A tryptophan sits just ahead of a pair of cysteines in the target, a thiol-disulfide isomerase from Pseudomonadota, and a 67-residue minibinder is modelled against its broad ring. All structures and binding outcomes here are computed predictions, not measurements.

Target sequence: MPEVSATRLRRQALKRLAVWAGAASLLPAAQAASFDLTRWPPSLAVPPLQAMDLQGKVWKLADLRGRAVLLNFWASWCEPCRAEMPTLQQLAEIYGPEKLVVLAINFREGPRRINQYVQATGMNLPVLLDPSGDIAKQWGANVFPTTILIDAEGRPRQRVRGEVDWTGREAAALVEPLLRR

Starting binder: MIERLTVVLERHPLDDGDFFIRARLRAVRPDGEIPTGPSNVVFEKDTPPEEIRAEIEREIERVARSF

Here is the predicted structure of the unmutated complex.
């Protein structure tokens, strides 16, 4: 393994956080969102999406025109991914499959592990397989969870890094502009 | 105000020498502790150390904003 170890990163992070912590004493903790938004550059080519789900169905982004699409990148070892998953399911129910498709793209896990998770939790979103991690790489998902927001014309608009309550007011503001007008 | 901020970083292997770093933050205020859920960042095996540091610092700052 490289010389970068948890101990080295911990020491550097602590030095940075000590300086930052001094400033935080003046701010209410509840005012900041726990996720970051990054716009998808309008000039950047849209990566393709073609992946098989757990049931053997092949999904292609090109077939989803007319509906907003959320690509949610997750893994079973990712606690905040697990925490937000029920709210993504509720979001999909709120808008319905005619308006919104939520695809849960699993990062580098095998079908047996994924099926165990689905059975234990009752997850009912389409689960797409990314065993090589190439889909996550192509879509810039290196922080987990990451959700890519795609409008009804098939254009990615934003990348959301971190856990979201998808039933909340902030999520509605992110999703409503994606829908077909 | 925050009296103490603890950051715990754990390195976890993935296939082919890739890895992810899990960051947990816990803040102590006069009125108690605020735990956060972890942040998970995936890196390829040959990612330069400066890039790893920058991504981890960004994630720590993002999570800390929820305090």
């Amino acid at each position: 393994m490289p010389e970068v170890s948890a101990t080295r990163l911990r020491r550097q992070a602590l030095k940075r956080l000590a300086v930052w912590a001094g400033a935080a004493s003046l701010l209410p903790a509840a005012q900041a969102a726990s996720f970051d938004l990054t716009r998808w550059p309008p000039s950047l080519a849209v990566p393709p999406l073609q992946a098989m789900d757990l049931q053997g169905k092949v999904w292609k982004l090109a077939d989803l025109r007319g509906r907003a699409v959320l690509l949610n990148f997750w893994a079973s070892w990712c606690e905040p991914c697990r925490a937000e998953m029920p709210t993504l399911q509720q979001l999909a129910e709120i808008y319905g499959p005619e308006k919104l498709v939520v695809l849960a793209i699993n990062f580098r896990e095998g079908p047996r592990r994924i099926n165990q998770y689905v059975q234990a939790t009752g997850m009912n979103l389409p689960v797409l397989l990314d065993p090589s991690g190439d889909i996550a790489k192509q879509w810039g998902a290196n922080v987990f969870p990451t959700t890519i927001l795609i409008d009804a014309e098939g254009r990615p608009r934003q990348r959301v890094r971190g856990e979201v309550d998808w039933t909340g007011r902030e999520a509605a503001a992110l999703v409503e502009p994606l829908l077909r007008r | 105000m925050i009296e103490r901020l603890t950051v715990v970083l754990e390195r976890h292997p993935l296939d082919d020498g890739d890895f992810f770093i899990r960051a947990r933050l816990r803040a102590v205020r006069p009125d108690g502790e605020i735990p956060t859920g972890p942040s998970n960042v995936v890196f390829e095996k040959d990612t330069p150390p400066e890039e790893i540091r920058a991504e981890i610092e960004r994630e720590i700052e993002r999570v800390a904003r929820s305090f």

That tryptophan, W77, touches binder residues F20 and N40. The binder's third strand forms backbone hydrogen bonds with target N142 and F144, while its helix lies along target residues 32 to 36.

## Trial 1: F67Y

Does F67Y leave the binder's affinity intact? Yes, predicted affinity is intact. The terminal phenylalanine only grazes target W20 and P28, and tyrosine makes no lasting contact, so little seems to be at stake here. The starting design stays.

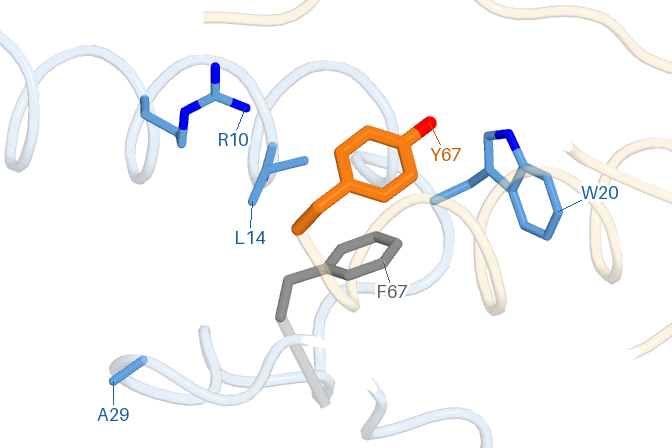
F67Y, with the old side chain in gray, the new one in orange and target R10, L14, W20 and A29 in blue. Each close-up shows one of several predicted models, with close polar atoms joined by dashes; the text goes by what most predictions agree on, which may be fewer bonds.

## Trial 2: N40Q

Weaker or stronger: the binder with N40Q? Weaker, by prediction. On the third strand, asparagine rests against target W77 and shares a backbone hydrogen bond with F144. The longer glutamine keeps both contacts and also reaches target C78 and P80. The binder shifts, but the contacts do not explain the loss.

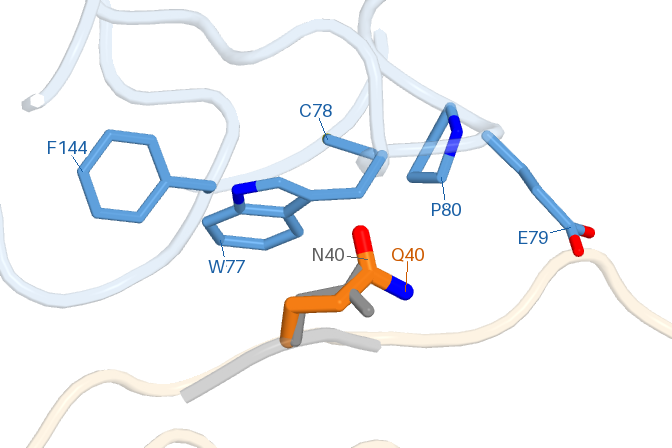
N40Q beside target W77, C78, E79, P80 and F144.

## Trial 3: N40H

Does the N40H variant bind the target more tightly than the best design so far? No, modelled binding is essentially unchanged. Histidine keeps asparagine's contacts and adds target C78 and P80, just as glutamine does. Reaching these residues appears to be neither a sure gain nor harmful in itself, and N40 stays.

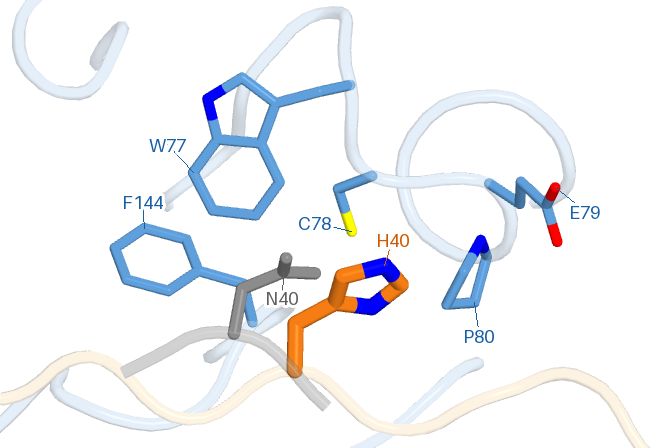
N40H beside target W77, C78, E79, P80 and F144.

## Trial 4: E59R

Can you tell me whether binding gets worse or better with E59R? Worse, the prediction says. This helix glutamate lies against target V143. Arginine instead forms a salt bridge with target D36 and brings its positive charge near target R161. Binder R65 loses its own bridge to D36, and binder R62 its hydrogen bond to target S34. Repulsion and competition for D36 may outweigh the new pairing.

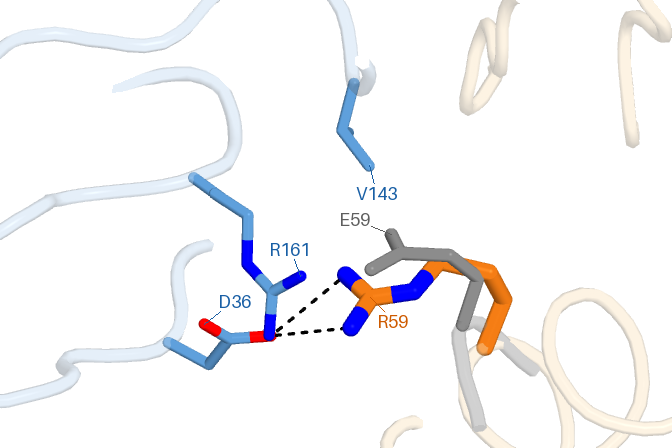
E59R with target D36, V143 and R161.

## Trial 5: E44Y

Does E44Y leave affinity intact? No, predicted affinity drops sharply. The loop glutamate forms a salt bridge with target K137, whereas tyrosine only skims F107, R108, G133 and K137. The binder gains some packing elsewhere, but its D15 and D16 lose their bonds to target R108, and its R24 loses a bridge to target E79. The bulky ring may push the binder into a pose that disrupts these polar links.

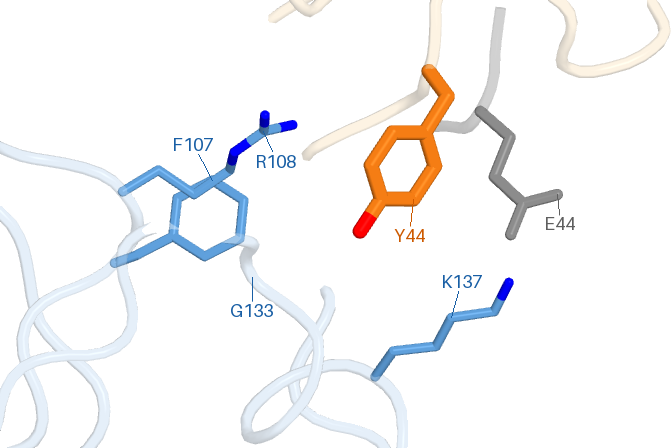
E44Y with target F107, R108, G133 and K137.

## Trial 6: F20L

Weaker or stronger: the binder with F20L? Neither, as modelled. Phenylalanine and leucine both sit against target W77 from the second strand, which suggests that a hydrophobic side chain can serve here without being aromatic. F20 is retained.

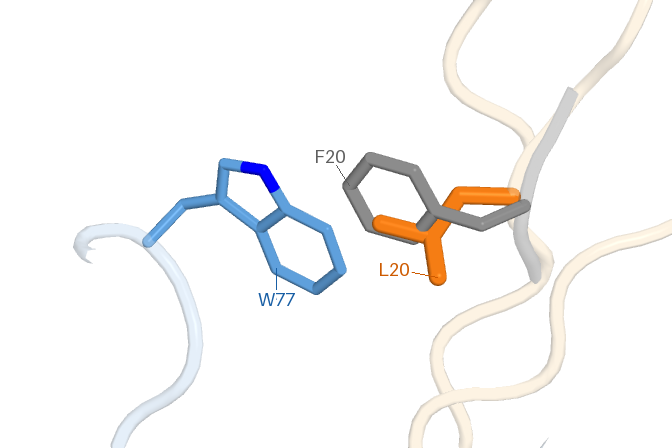
F20L next to target W77.

## Trial 7: R62N

Does the R62N variant bind more tightly than the best design so far? No, binding is predicted to be weaker. From the helix, arginine hydrogen-bonds to the backbone of target S34 and lies across F35 and D36. Asparagine keeps only the D36 contact, probably because it is too short to span this stretch.

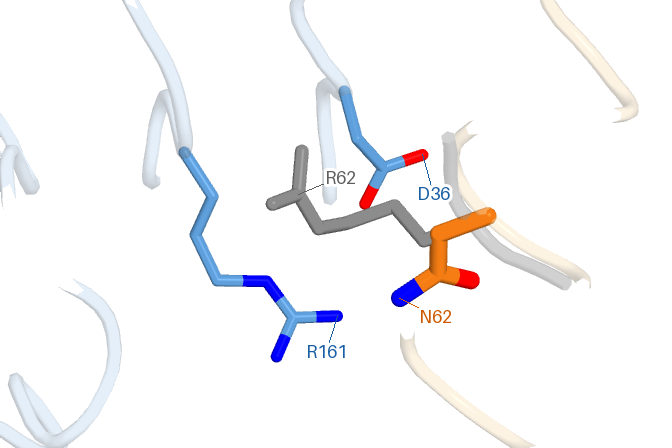
R62N with target D36 and R161.

## Trial 8: D15A

Does binding get worse or better with D15A? Most likely neither, going by the prediction. The first-strand aspartate has a backbone hydrogen bond with target R108, which alanine merely brushes. Binder D16 and D18 keep their salt bridges to R108, perhaps making that bond dispensable. The mutation is not kept.

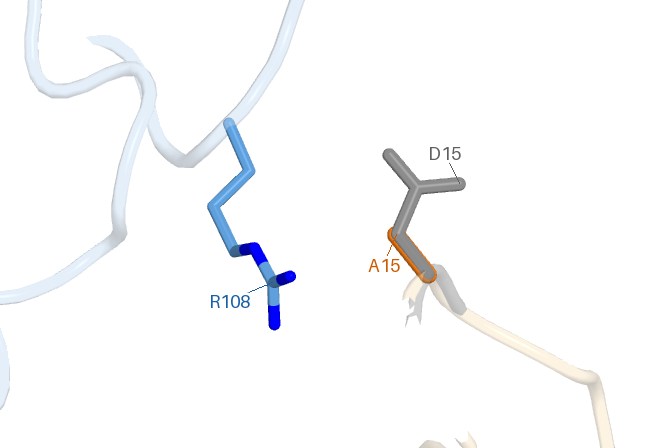
D15A next to target R108.

## Trial 9: E44Q

Does E44Q leave affinity intact? Yes, computed affinity holds. Glutamine is about the size of glutamate but uncharged, and the salt bridge to target K137 fades to a glancing contact. This suggests that tyrosine's large penalty comes more from its bulk than from the missing charge. E44 stays.

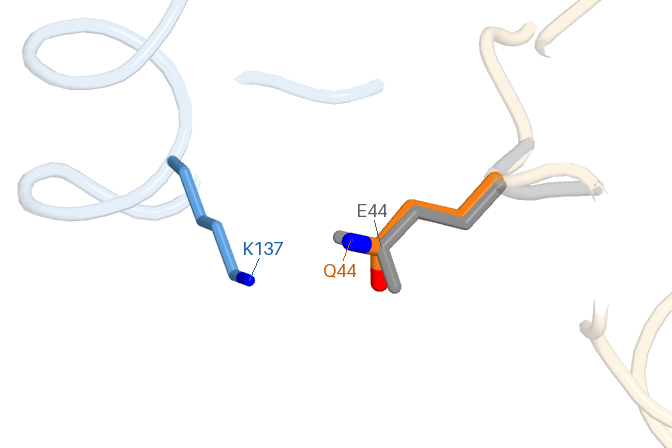
E44Q next to target K137.

## Trial 10: V42L

Weaker or stronger: the binder with V42L? Weaker, as computed. Valine nestles against target F107 and F144 and pairs its backbone with N142. Leucine keeps all this and adds packing against W77 and N142, while binder R62 gains a hydrogen bond to the backbone of target R161. These gains do not explain the drop; valine's compact, beta-branched shape may simply suit the strand better.

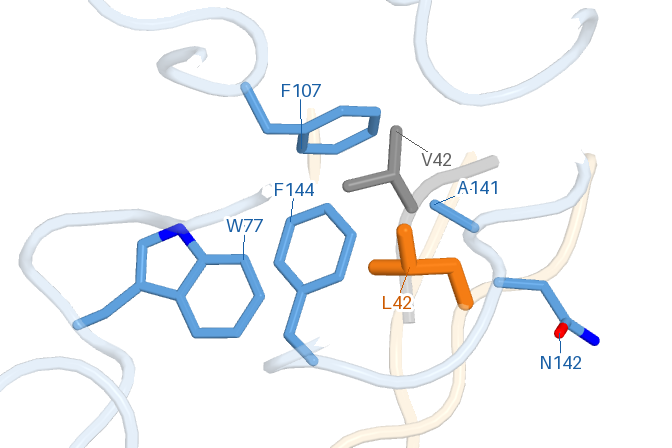
V42L among target W77, F107, A141, N142 and F144.

## Trial 11: T36L

Does the T36L variant bind more tightly than the best design so far? Yes, it is predicted to bind more tightly. Neither side chain makes a lasting target contact from this third-strand position. The binder shifts and its S66 gains a contact with target A33, so the benefit is probably indirect. T36L is carried forward.

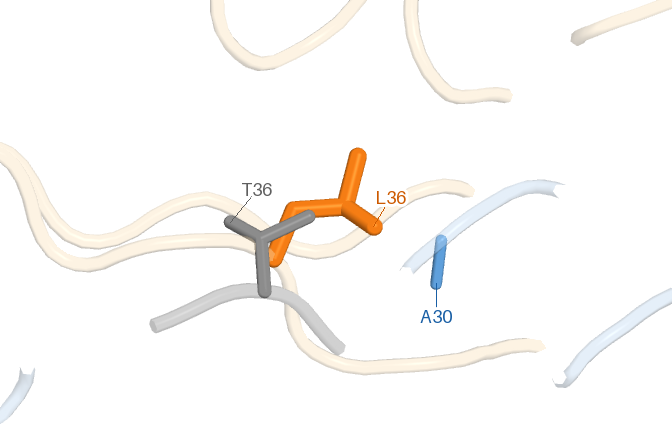
T36L with target A30.

## Trial 12: R62Y

Can you tell me whether binding gets worse or better when R62Y is added? Worse, in the modelled complex. In the T36L design, arginine hydrogen-bonds to the backbones of target S34 and R161. Tyrosine bonds to those of F35 and D36 instead, and still lies against both residues. Binder E59 gains a salt bridge to target R161, among other new contacts, but binder P38 and S66 lose touch with target E79 and A33, respectively. Arginine's flexible reach and charge may be what both replacements lack.

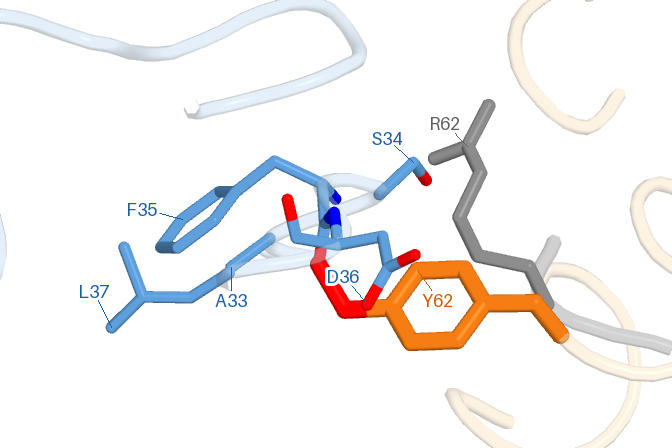
R62Y along target A33, S34, F35, D36 and L37.

## Trial 13: R29T

Does R29T leave affinity intact? Yes, expected affinity is about the same. This loop arginine hardly reaches target S25, and threonine has no stable partner. Binder P38 loses contact with target E79, and binder R65 its bridge to target D36, at no apparent cost. R29 stays.

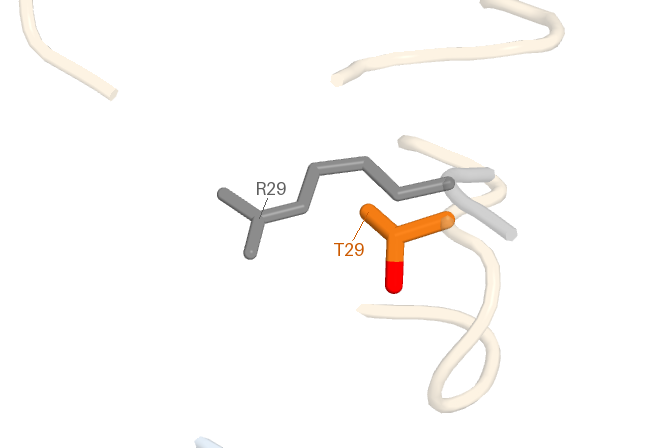
R29T, with no target residue near enough to be drawn.

## Trial 14: N40D

Weaker or stronger: the binder with N40D? Much weaker, by prediction. Aspartate preserves the contact with target W77 and the backbone bond to F144. Binder R22 gains a salt bridge to target E79 and binder S66 leaves target A33, which hardly explains so large a drop. A plausible cause is the cost of partly burying a negative charge beside aromatic residues.

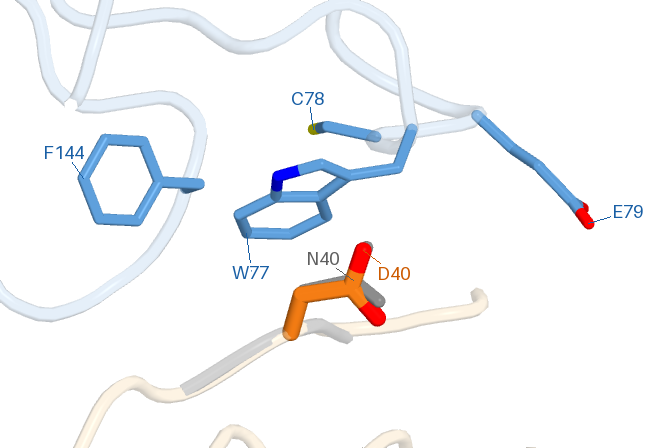
N40D beside target W77, C78, E79 and F144.

## Trial 15: P38S

Does the P38S variant bind more tightly than the best design so far? Yes, modelled binding is tighter. Proline presses against target E79 and P80, which serine only grazes. Binder R62 gains packing against target S34, while binder S66 leaves target A33. The contacts offer no clear reason, though removing proline's rigid ring may let the third strand settle better. P38S is kept alongside T36L.

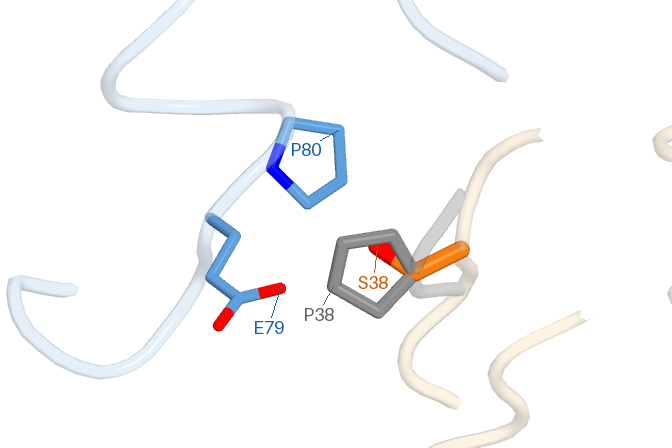
P38S next to target E79 and P80.

## Trial 16: V41P

Does binding get worse or better with V41P? It is expected to get worse. Valine rests on target V143, whereas proline only skims N142 and V143, and neighbouring binder N40 loses its backbone bond to target F144. Proline probably distorts the strand pairing, and new links from binder S38 to target E79 and binder E59 to target R161 do not compensate. V41 stays.

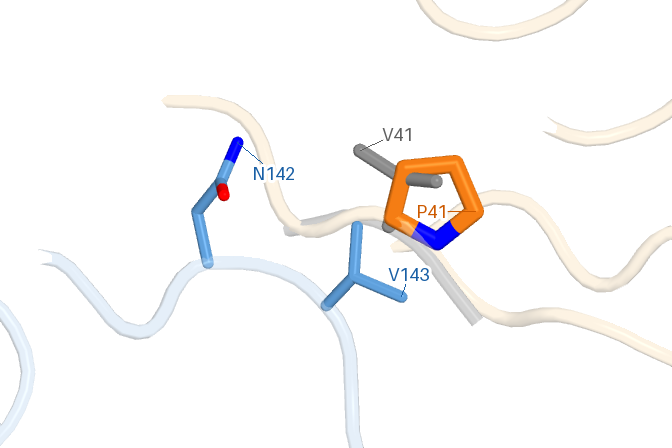
V41P next to target N142 and V143.

## What does this target want from a binder?

The best design overall carries T36L and P38S. It has a confidently modelled interface and is predicted to bind better than the start.

Final binder: MIERLTVVLERHPLDDGDFFIRARLRAVRPDGEIPLGSSNVVFEKDTPPEEIRAEIEREIERVARSF

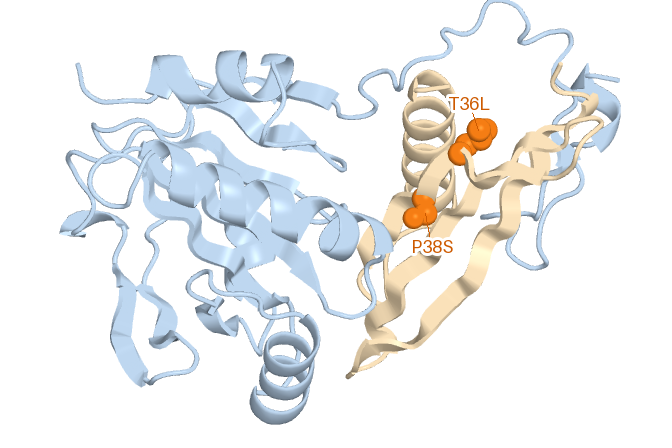
The final complex, with the target in pale blue, the binder in pale orange and the side chains changed by T36L and P38S as orange spheres.

The predictions favor a binder strand that pairs with target N142 and F144. It works best with asparagine or histidine at position 40 against target W77, valine at 41 against V143, and valine at 42 against F107 and F144. Earlier in that strand, leucine at 36 and serine at 38 help with little direct contact. The pose shifts in every trial, so the reasons remain inferences.

Around this core, the predictions favor a hydrophobic side chain at binder position 20 and arginine at 62, reaching target S34 to D36. Binder D16 and D18 pair with target R108, and binder R24 with target E79, though no trial tests them directly. Positions 15, 29 and 67 tolerate the mutations tried, and 44 accepts glutamine.

The predictions weigh most heavily against aspartate at 40 and tyrosine at 44. They also disfavor glutamine at 40, proline at 41, leucine at 42, arginine at 59, and asparagine or tyrosine at 62, even though several of these add contacts.